The surface this binder covers is broad and largely hydrophobic, with an exposed strand edge, a cluster of aromatic and aliphatic side chains, and charged residues around the rim. It belongs to a carboxylesterase family protein from Microbacterium, possibly a single domain of it. The binder, a 66-residue minibinder, lays two helices across this surface and pairs a short strand with the target's own. All structures and binding effects here are computed, and none has been checked by experiment.

Target sequence: MEARRQQAAGSSPLGGAPGFQFAVDAGSLPRSPHEVLAGADVPLLIGSNTDEYRLWFPPAALARISEMKLLLGRLALRIPRRAVAAYRSAFPGATTGEIFGQLATDIMLRGPLTTLARARTAPTYVYEFAWRSPVRDLRAAHALELGFVFDRLGDPEAKRLAGAEAPQGLADEMHSAWVSFIKTGDPGWPVFGAERTTRLFDTDSATVPQRRTDALDLLP

Starting binder: MDFERKEFEELSEAWKKKAEKYNKILDDYLEKNGKNVIIFHYSIEEFEEIEKRFRAAFEFLYKDDD

This is the structural model for those sequences.
Amino acid sequence: MEARRQQAAGSSPLGGAPGFQFAVDAGSLPRSPHEVLAGADVPLLIGSNTDEYRLWFPPAALARISEMKLLLGRLALRIPRRAVAAYRSAFPGATTGEIFGQLATDIMLRGPLTTLARARTAPTYVYEFAWRSPVRDLRAAHALELGFVFDRLGDPEAKRLAGAEAPQGLADEMHSAWVSFIKTGDPGWPVFGAERTTRLFDTDSATVPQRRTDALDLLP
Amino acid sequence: MDFERKEFEELSEAWKKKAEKYNKILDDYLEKNGKNVIIFHYSIEEFEEIEKRFRAAFEFLYKDDD
Repeated sequence: MEARRQQAAGSSPLGGAPGFQFAVDAGSLPRSPHEVLAGADVPLLIGSNTDEYRLWFPPAALARISEMKLLLGRLALRIPRRAVAAYRSAFPGATTGEIFGQLATDIMLRGPLTTLARARTAPTYVYEFAWRSPVRDLRAAHALELGFVFDRLGDPEAKRLAGAEAPQGLADEMHSAWVSFIKTGDPGWPVFGAERTTRLFDTDSATVPQRRTDALDLLP
Repeated sequence: MDFERKEFEELSEAWKKKAEKYNKILDDYLEKNGKNVIIFHYSIEEFEEIEKRFRAAFEFLYKDDD
């Protein structure tokens, strides 16, 4: 039953709790989290990547998104107009398509995990993977962090996402943090807590209050 | 255009399969070494649902071009 508990945060009903995906299907914040995740009395390690959407939206596709298309997408996802303004302020110089991508990232991934982390009383450690891959302008796309976490930057699949010059020092840091967390319950940075403390993983990693919360907190 | 889209679809498919393998290694390691912690990760089904939702969010936006 260790495997069931260890998978509960993101697994199907077989693991005792559905993942965040069920709540995002409705275009709103997650439905009530299952008691296994929110009420679990063990430490949790969870996080997201800065640019999750970029795995699915090539630069050419993003460039086609007009203001009218953003408006229609915003309405479909029930995003208030002032949230769009906050995201534009948070990402100076971002194109219309990039703003929509960041909104989608937070609605589907960063928002739900933040809601879970805020609901927990057991130790909860939150990270943001921010290192930007130059490969096809992927930036900190979904799945980019896996080669770092597992210390497998040399794998062909990892090179396809991160390139040949991905920083090994960051992989050493992240791998060590995950191993430390598994062995001790402490990944080497403070719990999320009331300050929403987050480990920002990049070439020059830092521990900071969760970024862009004034924008994030406007989402439904 | 079509080539760029296909390349990104192939990246997503490759990483779903790799993530499944990595998650199994992680779960086995957790069972042996980390009995009282949870590391959040997505199952393959959850990866597929995330991809579906991201694509659906943009499907309307790209309809006329594709």

Each trial mutates the template, meaning the best binder so far, and is judged against it.

Trial 1 combines S12M in the first helix with E46S in the second. Ser12 hydrogen bonds to the target's Trp56, and Glu46 rests against its Gln21. Computed binding goes up, and both mutations enter the template. The binder resettles, with Met12 against the target's Leu55 and Ser46 making no lasting contact. Methionine plausibly suits this greasy spot better than serine, but either change could be responsible.

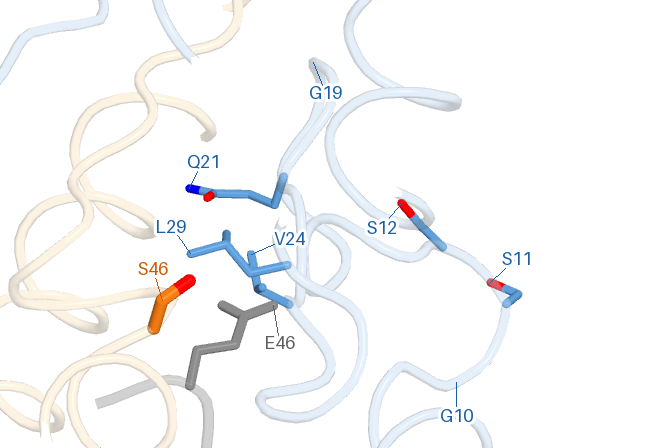
E46S near the target's Gln21, Val24 and Leu29, with the old side chain gray, the new one orange and target residues blue. The close-ups each come from a single predicted structure, whose polar contacts are dashed; some don't hold up in repeat predictions, and the text doesn't count them.

Trial 2 makes H41G and E49K. His41, just past the binder's strand, touches the target's Leu146 and hydrogen bonds to Trp178, while Glu49 only grazes the target's Leu29. Computed binding falls sharply, so the template stays. Gly41 merely brushes the target, Lys49 finds no partner, and the binder's Ser43 loses its hydrogen bond to the target's Ala143. Removing the histidine probably empties a niche and loosens the loop, though the lysine may contribute.

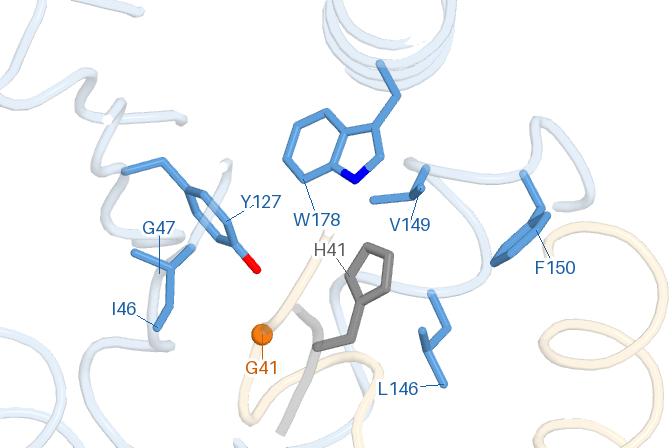
H41G among the target's Ile46, Leu146 and Trp178.

Trial 3 pairs N36D with F40Y. Asn36 sits in a loop against the target's Val42. Phe40, on the strand, contacts the target's Pro33, Leu37 and Ile46 and pairs with the Leu45 backbone. Computed binding holds about level, and neither mutation is kept. Tyr40 preserves those contacts and adds a hydrogen bond to the target's Gln7, while Asp36 makes only glancing contact. The effects may be small, or they may cancel.

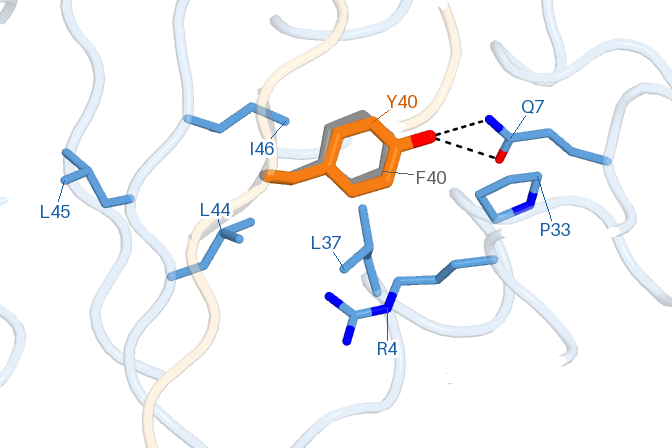
F40Y beside the target's Gln7, Pro33, Leu37 and Ile46.

Trial 4 trims two side chains with I39V and F58L. On the strand, Ile39 meets the target's Leu45, Trp178, Phe181 and Ile182. On the second helix, Phe58 meets the target's Phe57, Leu62, Ile65 and Phe100. Computed binding rises, and this becomes the template. Val39 retains only Phe181 and Ile182, and Leu58 only Phe57, but the binder's Leu61 gains a backbone hydrogen bond with the target's Lys69. Smaller hydrophobic groups may let the binder seat more comfortably, though the contacts don't say which mutation helps.

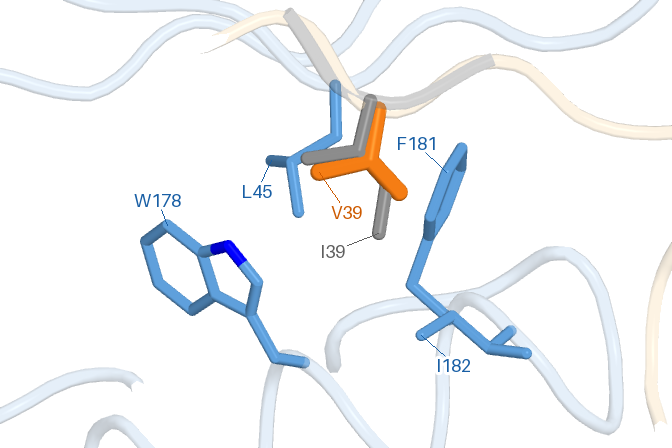
I39V facing the target's Leu45, Trp178, Phe181 and Ile182.

Trial 5 tests L61Q alone. Late in the second helix, Leu61 nestles among the target's Ile65, Lys69 and Phe100. Computed binding goes down, and the leucine stays. Gln61 keeps Ile65 and the backbone hydrogen bond but gives up packing with Lys69 and Phe100, and the binder moves. A polar amide is likely a poor match for an aromatic ring and the hydrocarbon stem of a lysine.

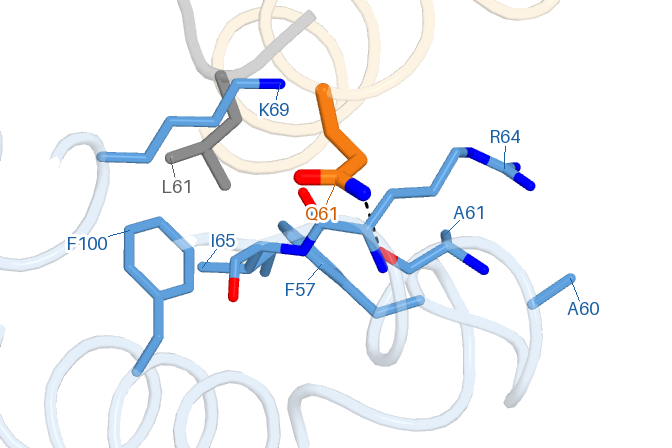
L61Q near the target's Ile65, Lys69 and Phe100.

Trial 6 brings F60Y and D65K to the same end of the binder. Phe60 lies on the target's Leu72, Gly73 and Ala76, and Asp65 forms salt bridges with its Arg64 and Lys69. Computed binding is essentially unchanged, and the template stands. Tyr60 only skims Leu72, and Lys65 has no stable contact. The lost interactions seem to count for little, perhaps because exposed salt bridges compete with water.

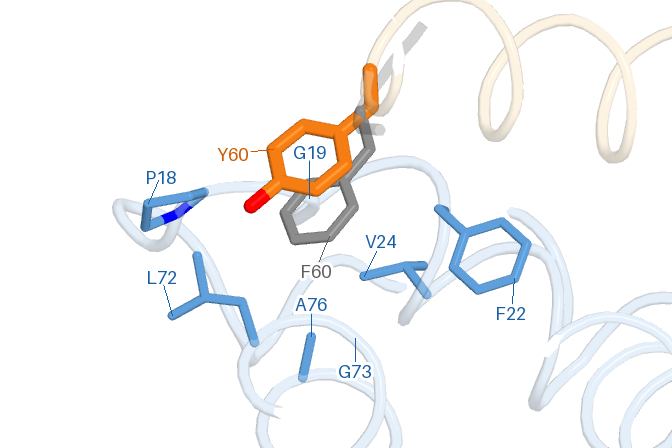
F60Y by the target's Leu72, Gly73 and Ala76.

Trial 7 is the single mutation A57L. The binder's Ala57, in the second helix, scarcely reaches the target's Phe57. Computed binding climbs, and the leucine joins the template. It contacts the target's Phe57, Leu77 and Phe100, apparently filling hydrophobic space that a methyl group leaves open. The binder also repositions, bringing its Phe8 onto the target's Arg136 and Leu161, and its Leu11 onto Glu157.

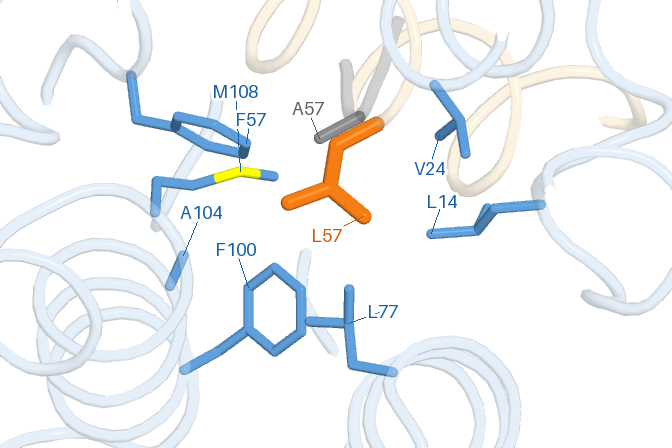
A57L amid the target's Phe57, Leu77 and Phe100.

Trial 8 combines L11M and S46E. Leu11, on the first helix, leans on the target's Glu157, Arg160 and Leu161, while Ser46 has no regular partner. Computed binding drops, and both are discarded. Met11 loses Glu157, Glu46 just brushes the target's Ala8, and the binder's Phe8 and Met12 slip off the target's Leu161. Poorer seating of the first helix may be the cause, but it can't be pinned on either mutation.

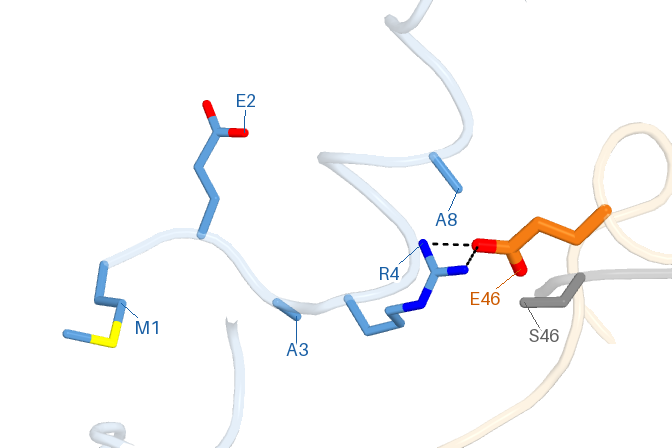
S46E near the target's Arg4 and Ala8.

Trial 9 couples S46E with E7I. Ser46 is free of the target, whereas Glu7, early in the first helix, forms a salt bridge with the target's Arg160. The pair lowers computed binding and is set aside. Ile7 hardly meets Arg160, and Glu46 makes faint contact with the target's Pro33. Isoleucine cannot pair with a charge, which offers one explanation, although the glutamate could also cost something.

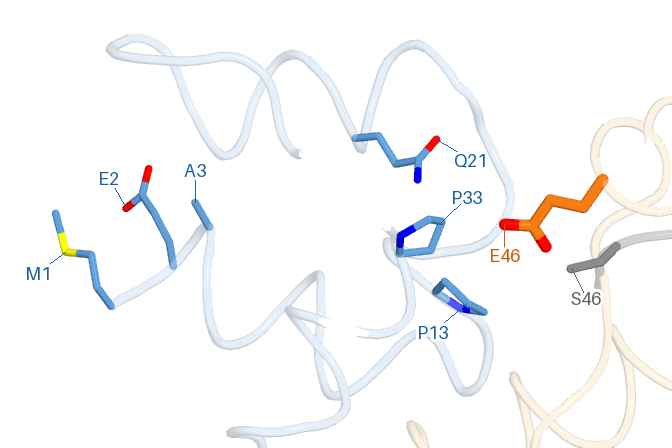
S46E near the target's Pro13, Gln21 and Pro33.

Trial 10 joins F40Y to S46E. Phe40 still sits against the target's Pro33, Leu37 and Ile46, and Ser46 still has no partner. Computed binding declines, leaving the template as it is. Tyr40 trades Pro33 for the target's Ser12 and Pro13, and Glu46 hydrogen bonds to that same serine. These additions near the target's possibly flexible N-terminus may not offset the binder's Phe8 and Met12 leaving the target's Leu161.

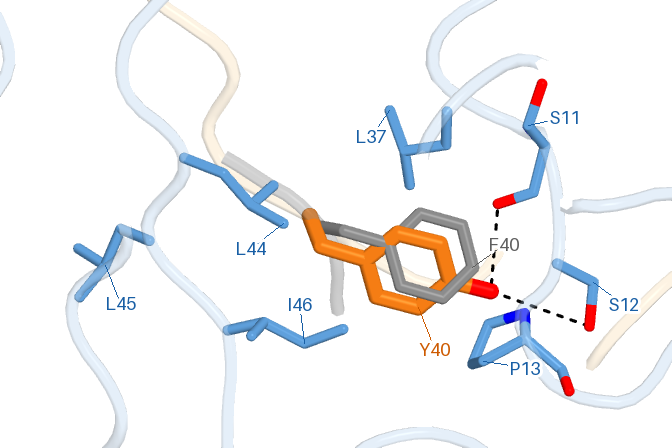
F40Y with the target's Ser12, Pro13, Leu37 and Ile46.

Trial 11 isolates F40Y, adding only a hydroxyl to the ring that contacts the target's Pro33, Leu37 and Ile46. Computed binding goes down, so phenylalanine remains. Tyr40 keeps the same neighbors and strand pairing, while the first-helix contacts gained in trial 7 disappear. The local contacts don't explain the decline. The hydroxyl lacks the target partner it had in trial 3, which may matter, but that trial also had a different template and a second mutation.

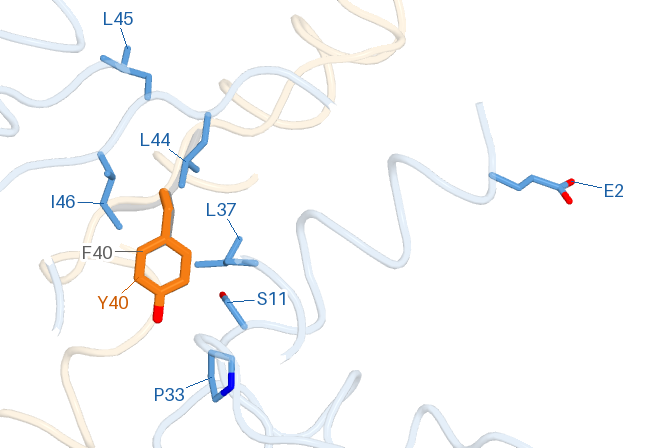
F40Y next to the target's Pro33, Leu37, Leu45 and Ile46.

Trial 12 makes L61I. In the current template, Leu61 touches the target's Phe57, Lys69 and Phe100. Computed binding weakens, and leucine is retained. Ile61 keeps both rings and the backbone hydrogen bond, but exchanges packing with Lys69 for the target's Ile65 as the binder shifts. Glutamine also lost the Lys69 packing, suggesting that leucine's shape matters as well as its hydrophobicity. Isoleucine's branch close to the backbone is also less comfortable in a helix.

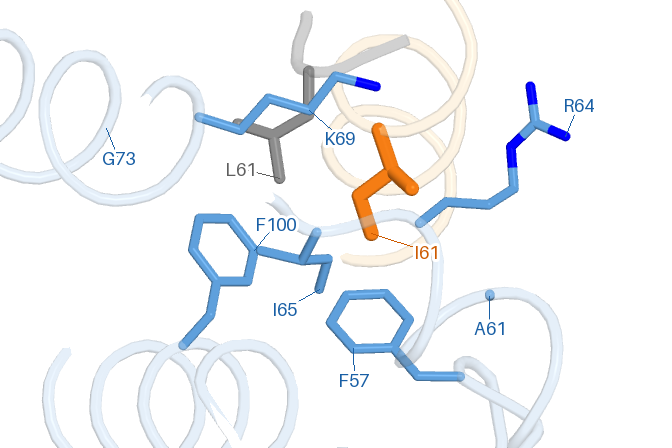
L61I among the target's Phe57, Ile65, Lys69 and Phe100.

Trial 13 makes W15N and L57A, one in each helix. Trp15 spreads across the target's Leu146, Gly147, Asp155, Glu157, Ala158 and Leu161, and Leu57 reaches the target's Phe57, Leu77 and Phe100. Computed binding plunges, and neither is adopted. Asn15 makes only slight contacts, and Ala57 keeps just Phe57. Trial 7 already favored leucine over alanine, and losing tryptophan's broad ring probably adds to the damage.

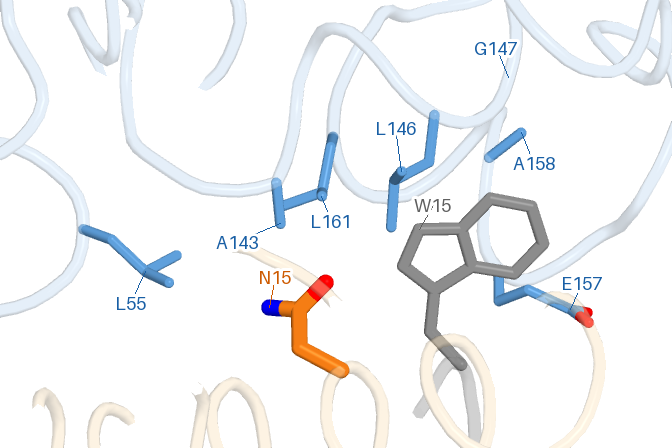
W15N near the target's Ala143, Leu146, Glu157 and Leu161.

Trial 14 alters the loops flanking the strand with K35W and Y42A. Lys35 touches the target's Lys183 and hydrogen bonds to its backbone. Tyr42 hydrogen bonds to the target's His34 and lies among Ile46, Gly47, Leu109 and Leu113. Computed binding drops steeply, and the template is unchanged. Trp35 finds the target's Ile182 backbone, Thr184 and Gly185, while Ala42 keeps Leu109 and forms a backbone hydrogen bond with Gly47. The vacated tyrosine pocket is the likelier cause, though neither mutation is tested alone.

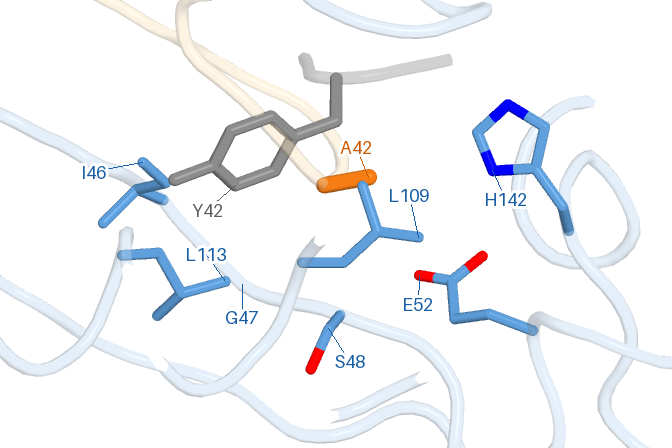
Y42A beside the target's Ile46, Gly47, Leu109 and Leu113.

Trial 15 combines V39I with E49K. Val39 now touches only the target's Phe181, and Glu49 has no consistent contact. Computed binding goes down, and both are dropped. Ile39 adds the target's Leu45, Trp178 and Ile182, Lys49 stays unengaged, and the binder's Phe8 leaves the target's Arg136 and Leu161. As in trial 4, the version with valine fares better, hinting at a snug site, but the charge reversal could equally be responsible.

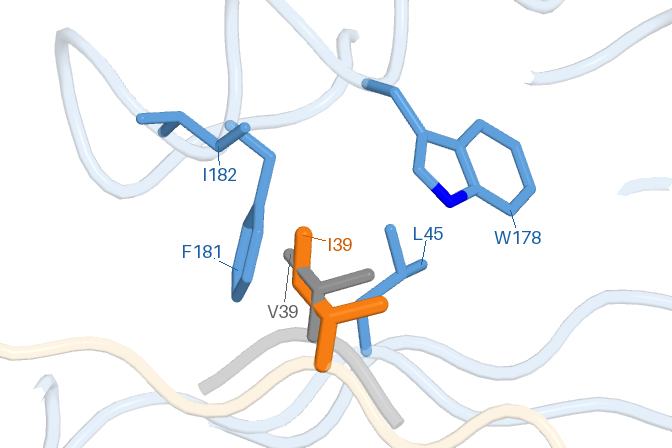
V39I against the target's Leu45, Trp178, Phe181 and Ile182.

The best design overall is the template from trial 7, carrying S12M, I39V, E46S, A57L and F58L. Its computed binding is far above that of the starting binder, and its interface is predicted with confidence.

Final binder: MDFERKEFEELMEAWKKKAEKYNKILDDYLEKNGKNVIVFHYSIESFEEIEKRFRALLEFLYKDDD

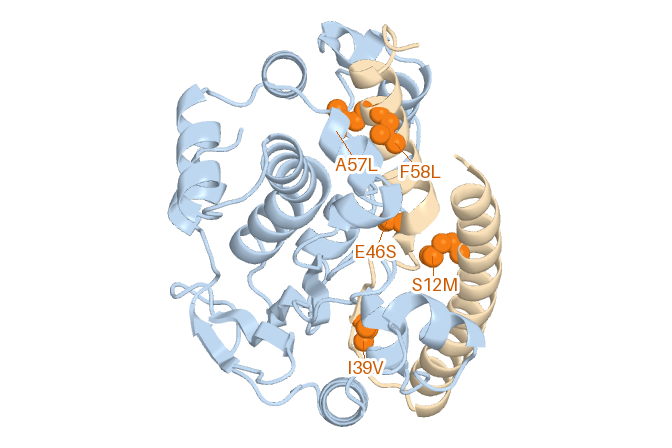
The whole final complex, with the target pale blue, the binder pale orange and side chains that differ from the start as orange spheres.

For this target, the predictions favor hydrophobic side chains of the right size and shape. The clearest evidence, from single mutations, is for leucine at binder positions 57 and 61, facing the target's Phe57 and Phe100, and for phenylalanine at 40, on the strand that pairs with the target's Leu45. Paired mutations suggest keeping a large aromatic at 15, histidine at 41 and tyrosine at 42, with the rings at 41 and 42 supplying hydrogen bonds too. They also lean toward methionine at 12, compact hydrophobic residues at 39 and 58, leucine at 11, and glutamate at 7 opposite the target's Arg160. The binder's Phe8 and Phe54 make broad contacts but remain untested.

The predictions disfavor shrinking the rings at 15, 41 and 42, and replacing Leu61 with a polar or beta-branched residue. Glutamate at 46 and lysine at 49 accompany lower computed binding, though neither is isolated, while positions 60 and 65 appear more forgiving. Extra contacts are no guarantee of a predicted gain, especially when the first helix loses its seat on the target's Leu161.